The target is a DUF6894 domain-containing protein from Bradyrhizobium.

Target sequence: MVKFFFDLHEGGNVLRDEDGLDLPDGRRAEVKAWHTACDVAKDSAGHGDATVKVLVRDERAAVLTVELNARVSWKD

Starting nanobody sequence: QWQLVESGGGLVQAGGSLRLSCTASGFTPKIKLMGWYRQTAGNEREWVAFIDIDGDTQYADSVKGRFTISRDNAKNTVYLQMNSLKPEDTAVYYCAAFPKILARIFGRRAYWGQGTPVTVSS

The two are predicted to dock like this:
Amino acid sequence: MVKFFFDLHEGGNVLRDEDGLDLPDGRRAEVKAWHTACDVAKDSAGHGDATVKVLVRDERAAVLTVELNARVSWKD
Amino acid sequence: QWQLVESGGGLVQAGGSLRLSCTASGFTPKIKLMGWYRQTAGNEREWVAFIDIDGDTQYADSVKGRFTISRDNAKNTVYLQMNSLKPEDTAVYYCAAFPKILARIFGRRAYWGQGTPVTVSS
Repeated sequence: MVKFFFDLHEGGNVLRDEDGLDLPDGRRAEVKAWHTACDVAKDSAGHGDATVKVLVRDERAAVLTVELNARVSWKD
Repeated sequence: QWQLVESGGGLVQAGGSLRLSCTASGFTPKIKLMGWYRQTAGNEREWVAFIDIDGDTQYADSVKGRFTISRDNAKNTVYLQMNSLKPEDTAVYYCAAFPKILARIFGRRAYWGQGTPVTVSS
């Protein structure tokens, strides 16, 4: 088990994860970050373009980042 | 209408055990994270233990090694086995449910149970 931290970057704001989550490895952390980013992105529906970034850290360093970008284009 | 039904609280001697349960029903969308908070008078609710839909668990440092959270996905029921209870575990325990994974960490709104009191006497 490794403790991973999931920092949320949204609209210029950063919410640091100070609690962490014990997971078996970085692949499970990647999946968790994907699910988190998707859940956060769903909250932006109806508010135009969105960028959601989840930075995954362990106790030593950054491990990976999941970034979702949504763009709304209205057509004539 | 959604419901969270809690049970299992009570009075117990220090060193004893209790098992709490919480059953979720009527939720749309599906609940992805369930667990427990606890609250003493005059204080904010503090998180205790959580389990998500993937089966990954998280424990507050104060309960790690003494409490075990588990989930029966078929029954939408979460259990908290509390062993080696201490007087400082005395609180009202609230079931919390979230439609989103990791919602506890990011302060997303929970659905709350009514609370079940636990008293640990010395």

All structures and effects of edits described here are inferred from computational predictions, not measured.

## Trial 1: K32H and D52R

Together, K32H in CDR1 and D52R in CDR2 are predicted to weaken binding greatly. Originally, binder K32 forms a salt bridge with target D39, and binder D52 with the target's own K32. The variant cannot be placed reliably, but arginine would put a positive charge beside that helical lysine.

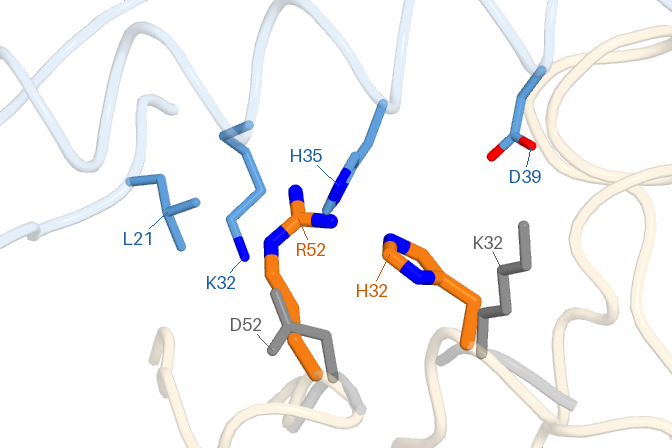
K32H and D52R overlaid on the earlier pose, with old side chains gray, new ones orange, and target L21, K32, H35 and D39 blue. Dashes in these pictures mark polar contacts in a single prediction; the text goes by what most predictions agree on, which may be fewer bonds.

## Trial 2: D52K

D52K alone ranks far worse than the starting design. No dependable pose emerges, but reversing the charge probably turns the attraction to target K32 into repulsion.

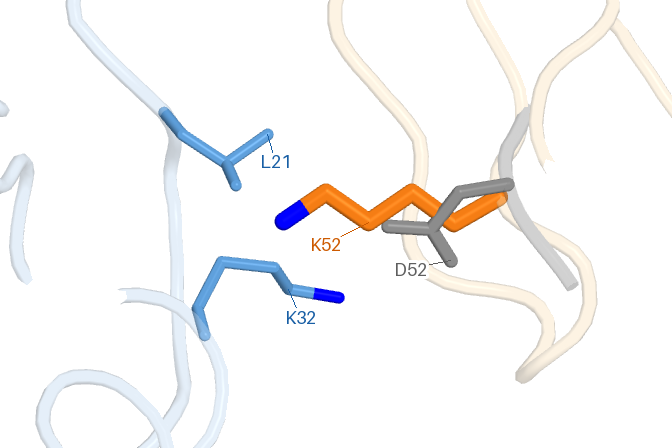
D52K overlaid on the earlier pose, near target L21 and K32.

## Trial 3: R108S

R108S in CDR3 is predicted to be deleterious. The arginine forms salt bridges with target E10 and D43. Serine is uncharged and probably too short to offer a substitute contact, though its placement is uncertain.

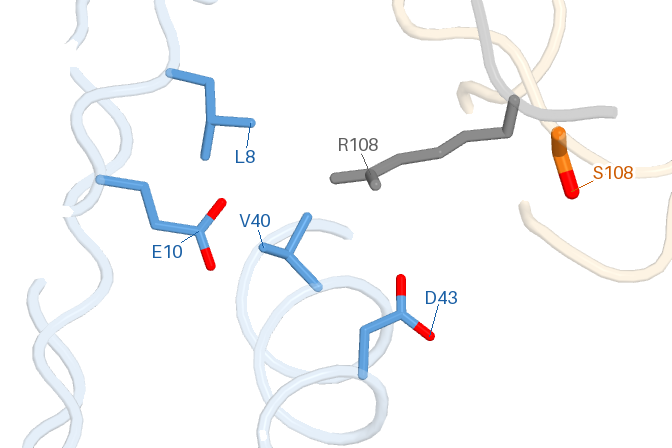
R108S with target L8, E10, V40 and D43.

## Trial 4: R104L

With R104L in CDR3, predicted binding is much weaker. The arginine pairs with D19 in a target loop, which leucine cannot do. Losing that pairing is a plausible cause, although the new geometry is unresolved.

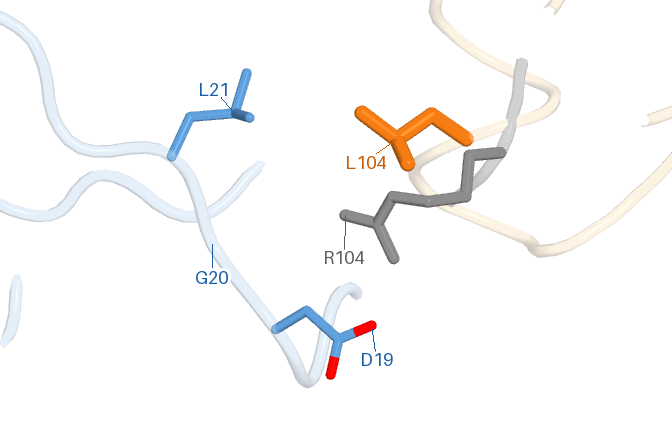
R104L beside target D19, G20 and L21.

## Trial 5: R108I

R108I ranks worse. The salt bridges to target E10 and D43 vanish, isoleucine finds no consistent partner, and binder F106 loses contact with target F6. Hydrophobicity alone seems insufficient here if the side chain cannot reach the target.

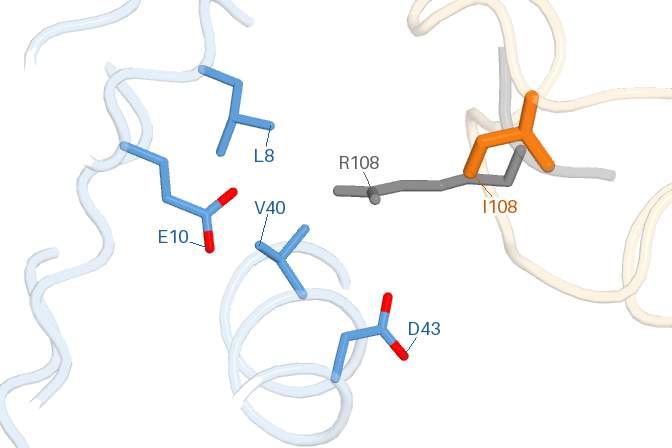
R108I with target L8, E10, V40 and D43.

## Trial 6: D56K and L102I

Combining D56K in CDR2 with L102I in CDR3 is predicted to be strongly deleterious. Binder D56 pairs with target R28 and K32, while L102 nestles against target F6, K32 and T36. Charge repulsion is a likely culprit, but the pose is unreliable and isoleucine's different branching could also matter.

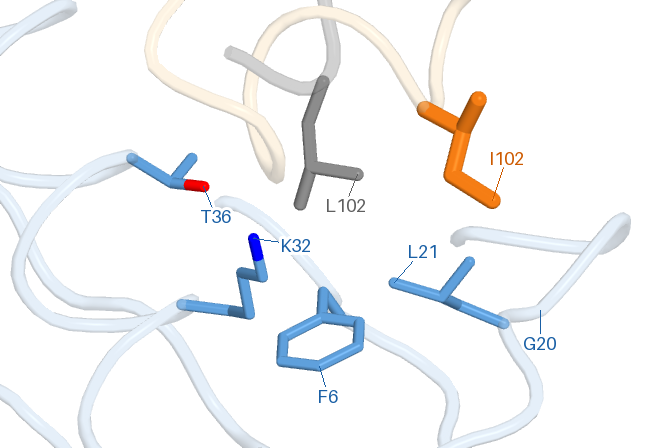
L102I among target F6, G20, L21, K32 and T36.

## Trial 7: K100Y and R104T

The CDR3 edits K100Y and R104T weaken predicted binding. Binder K100 hydrogen-bonds to the backbone of target D39 and forms a salt bridge with D43, while R104 pairs with target D19. Both edits remove a positive charge facing an acid, which may explain the decline, though the new contacts are unclear.

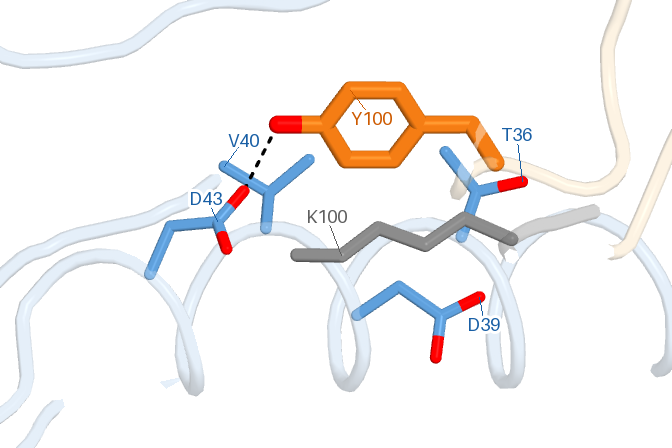
K100Y near target T36, D39, V40 and D43.

## Trial 8: K32R and I105N

K32R with I105N ranks far worse and gives no trustworthy pose. Arginine could in principle keep the pairing with target D39, whereas asparagine removes hydrophobic CDR3 surface that rests against target D17. Their effects cannot be separated.

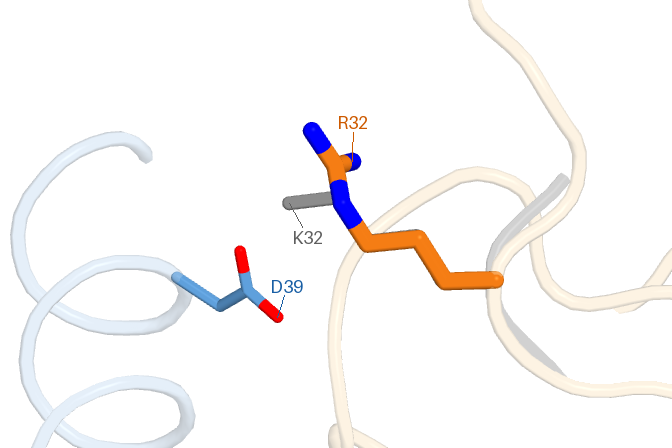
Binder K32R overlaid on the earlier pose, beside target D39.

## Trial 9: K32R and I105K

Pairing K32R with I105K is also predicted to weaken binding sharply. Lysine might seem a good match for target D17, yet no convincing complex forms. Either the isoleucine's packing matters, or the shared K32R edit fits poorly at target D39, or both.

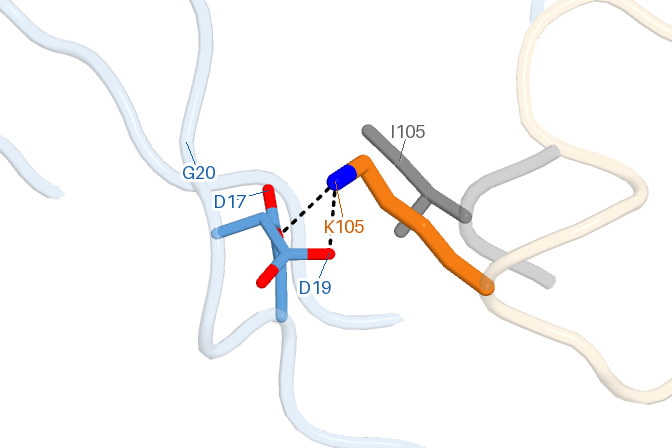
I105K near target D17, D19 and G20.

## Trial 10: Q58N and I105R

Q58N in CDR2 plus I105R makes predicted binding much weaker. Binder Q58 lies against target L21, which the shorter asparagine may not reach, and position 105 again loses its isoleucine. With the pose uncertain, neither edit can be singled out.

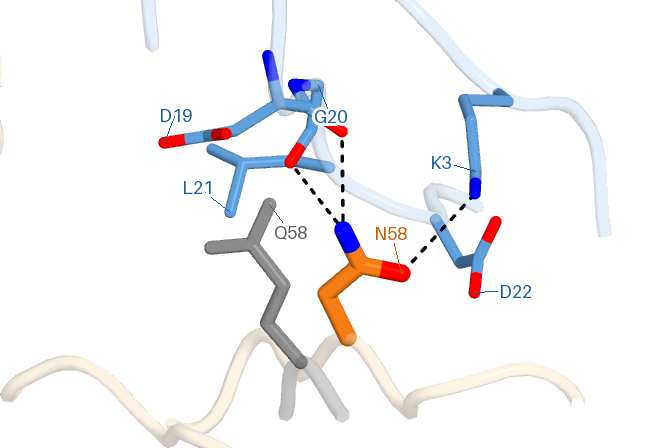
Q58N with target K3, D19, G20, L21 and D22.

## Trial 11: Q58Y and K100H

Q58Y and K100H together are predicted to strengthen binding, and this variant becomes the working design. Y58 covers target L23 as well as L21, a natural setting for an aromatic ring. H100 keeps the contacts with target D39, adds packing against V40 and replaces the D43 salt bridge with a hydrogen bond.

Elsewhere, binder I105 gains target L21, while D56 loses target L23 and R108 loses target D43. Broader packing plausibly outweighs those losses, but the credit belongs to the pair.

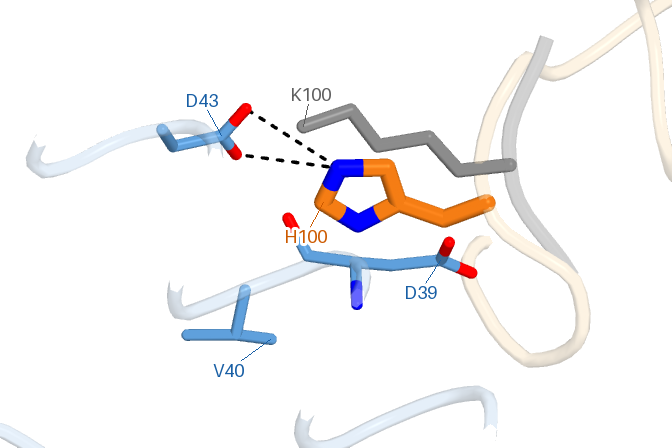
K100H beside target D39, V40 and D43.

## Trial 12: Y58Q and H100L

The reversion Y58Q, combined with H100L, ranks worse than the working design. Q58 hydrogen-bonds to the backbone of target G20 but gives up L23. L100 still touches target D39 and V40, without histidine's hydrogen bonds, and neighbouring I101 loses its contacts with target H35 and D39. Lost aromatic packing and lost hydrogen bonding may both contribute.

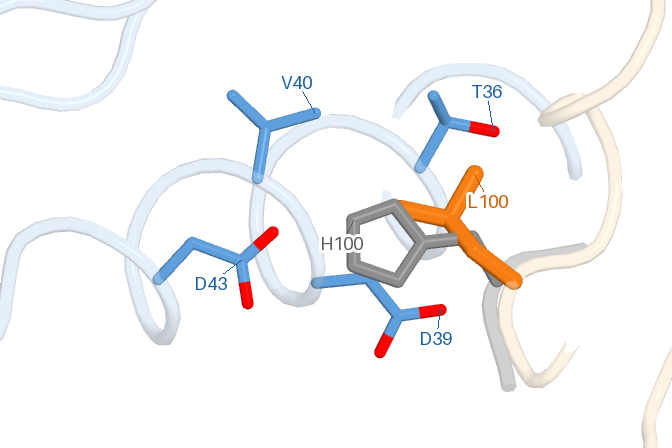
H100L with target T36, D39, V40 and D43.

## Trial 13: D56Y and R104K

D56Y with R104K is predicted to be highly deleterious. Tyrosine removes the charge that pairs with target R28 and K32, while lysine keeps the charge facing target D19 but shortens the reach. D56Y is chemically the more drastic edit, though no reliable structure confirms it as the cause.

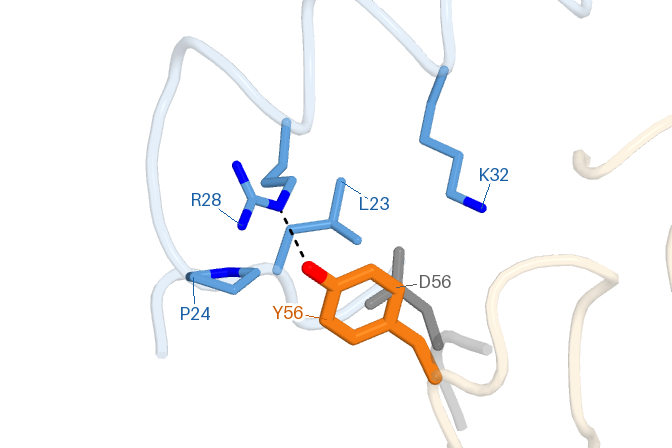
D56Y near target L23, P24, R28 and K32.

## Trial 14: P99T and L102F

Predicted binding is weaker with the CDR3 edits P99T and L102F. Position 99 only grazes target D39 either way. F102 keeps leucine's partners and adds target L21, but binder Y58, I101 and framework K64 lose target L23, H35 and D22, respectively. Despite gains elsewhere, the larger ring may shift the interface, or removing proline may loosen the loop.

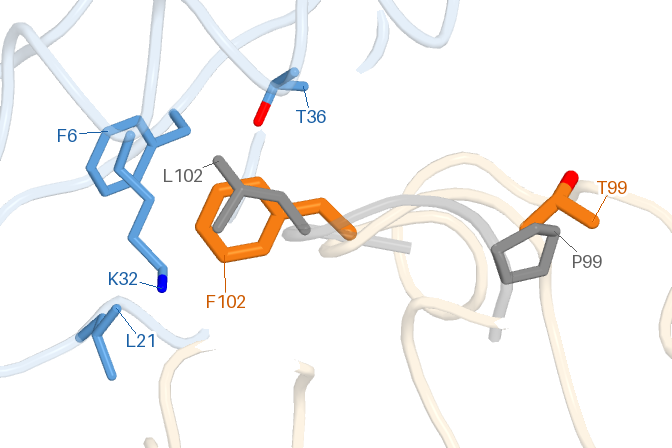
L102F and P99T with target F6, L21, K32 and T36.

## Trial 15: R108W

R108W is predicted to be beneficial and joins Q58Y and K100H in the working design. The arginine's remaining salt bridge, to target E10, gives way to packing against strand residues L8 and L15. Tryptophan apparently reaches a hydrophobic patch that serine and isoleucine cannot, although those were tried while R108 also paired with target D43.

Binder D54 gains a hydrogen bond to target H35, and D56 regains target L23. In exchange, H100 loses target V40, F106 loses target T36, and I101 loses its backbone hydrogen bond to target D39.

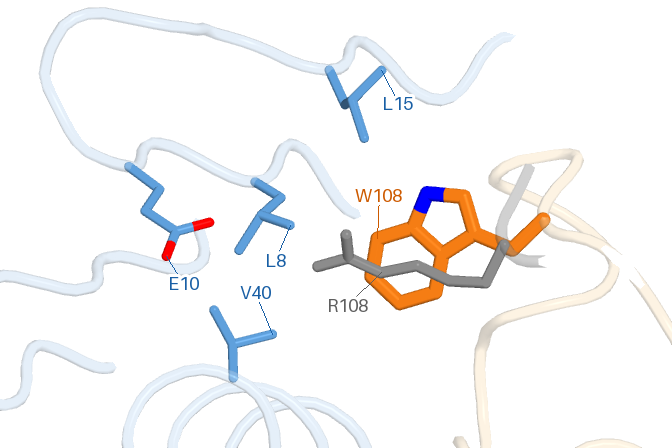
R108W among target L8, E10, L15 and V40.

## Trial 16: D56S and L102Y

D56S plus L102Y ranks far worse than the new working design. Serine cannot keep the salt bridges to target R28 and K32, and tyrosine brings bulk and a hydroxyl to leucine's site by target F6 and T36. Either could be responsible, as the variant has no well-defined pose.

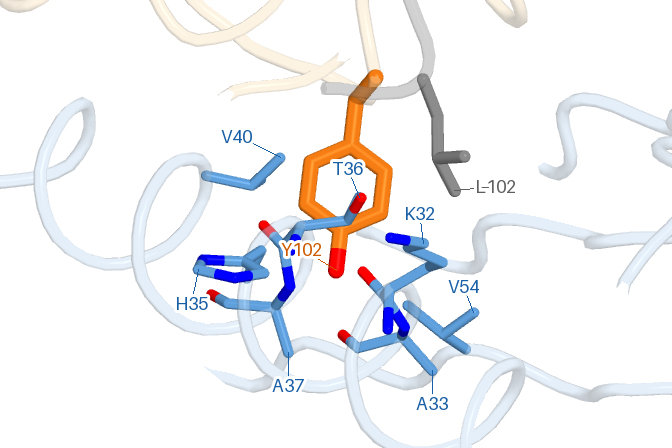
L102Y overlaid on the earlier pose, near target K32, H35, T36 and V40.

## Trial 17: L102E

L102E is predicted to weaken binding severely. Although target K32 is nearby, leucine's role is nonpolar packing against it, F6 and T36. The variant's placement is uncertain, but burying a carboxylate there would probably cost more than any charge pairing returns.

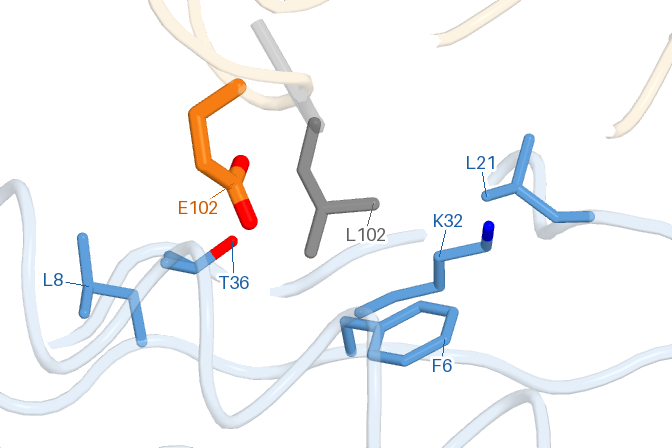
L102E overlaid on the earlier pose, among target F6, L8, L21, K32 and T36.

## Trial 18: D52S

With D52S, predicted binding is much weaker, and the pose is unresolved. Serine removes the salt bridge to target K32 without adding repulsion. Taken with D52K, this suggests that the aspartate itself matters.

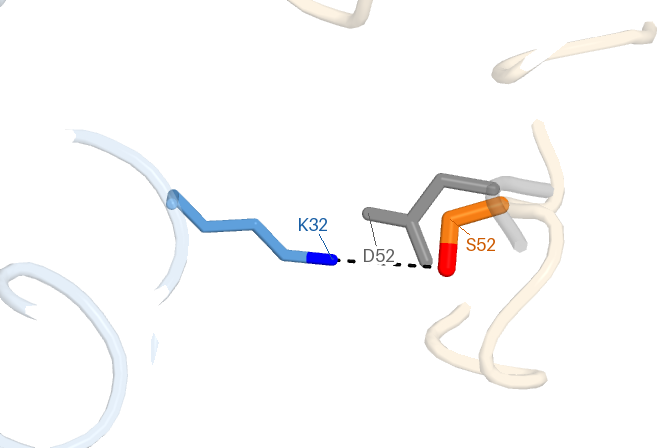
D52S overlaid on the earlier pose, beside target K32.

## Trial 19: F106L

F106L in CDR3 ranks far worse. The phenylalanine sits against target F6 and L8. Leucine is also hydrophobic, so the ring's size or flat shape probably matters, though there is no dependable structure to check.

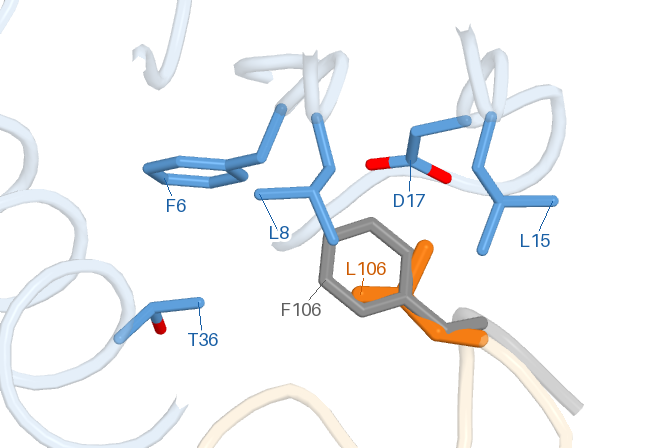
F106L with target F6, L8, L15, D17 and T36.

## What this target wants from a binder

The best design carries Q58Y, K100H and R108W. It ranks far better than the start, and its interface is predicted with moderate confidence.

Final sequence: QWQLVESGGGLVQAGGSLRLSCTASGFTPKIKLMGWYRQTAGNEREWVAFIDIDGDTYYADSVKGRFTISRDNAKNTVYLQMNSLKPEDTAVYYCAAFPHILARIFGWRAYWGQGTPVTVSS

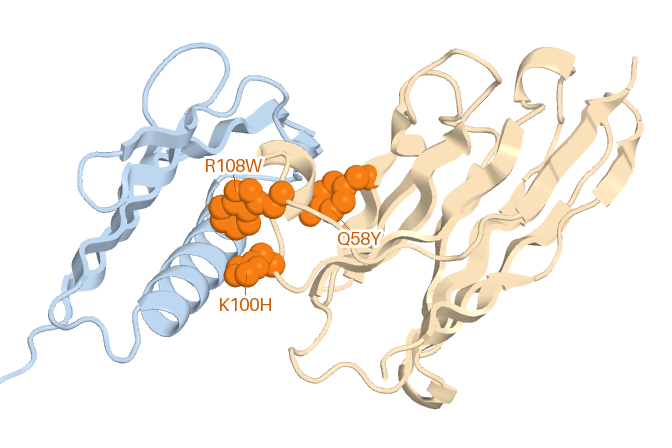
The final complex, with the target pale blue, the binder pale orange, and the Q58Y, K100H and R108W side chains as orange spheres.

The predictions favor an acidic CDR2 facing the basic part of the target helix, with binder D52, D54 and D56 around target K32 and D56 also reaching R28. Further along that helix, binder K32 pairs with target D39, and H100 hydrogen-bonds to target D43.

They also favor well-fitted hydrophobic side chains over the target's strands: L102 and I105 at target F6, F106 at F6 and L8, W108 at L8 and L15, and Y58 at L21 and L23. Single edits support D52, L102, F106, W108 and R104, although R104's bridge to target D19 is not among the final contacts. Evidence for binder positions 32, 56, 58, 100 and 105 comes only from paired edits.

The modelled results argue against neutralizing or reversing the CDR2 acids, putting polar or charged residues at 102 or 105, shrinking F106, and giving up a salt bridge for a side chain that makes no contact in return.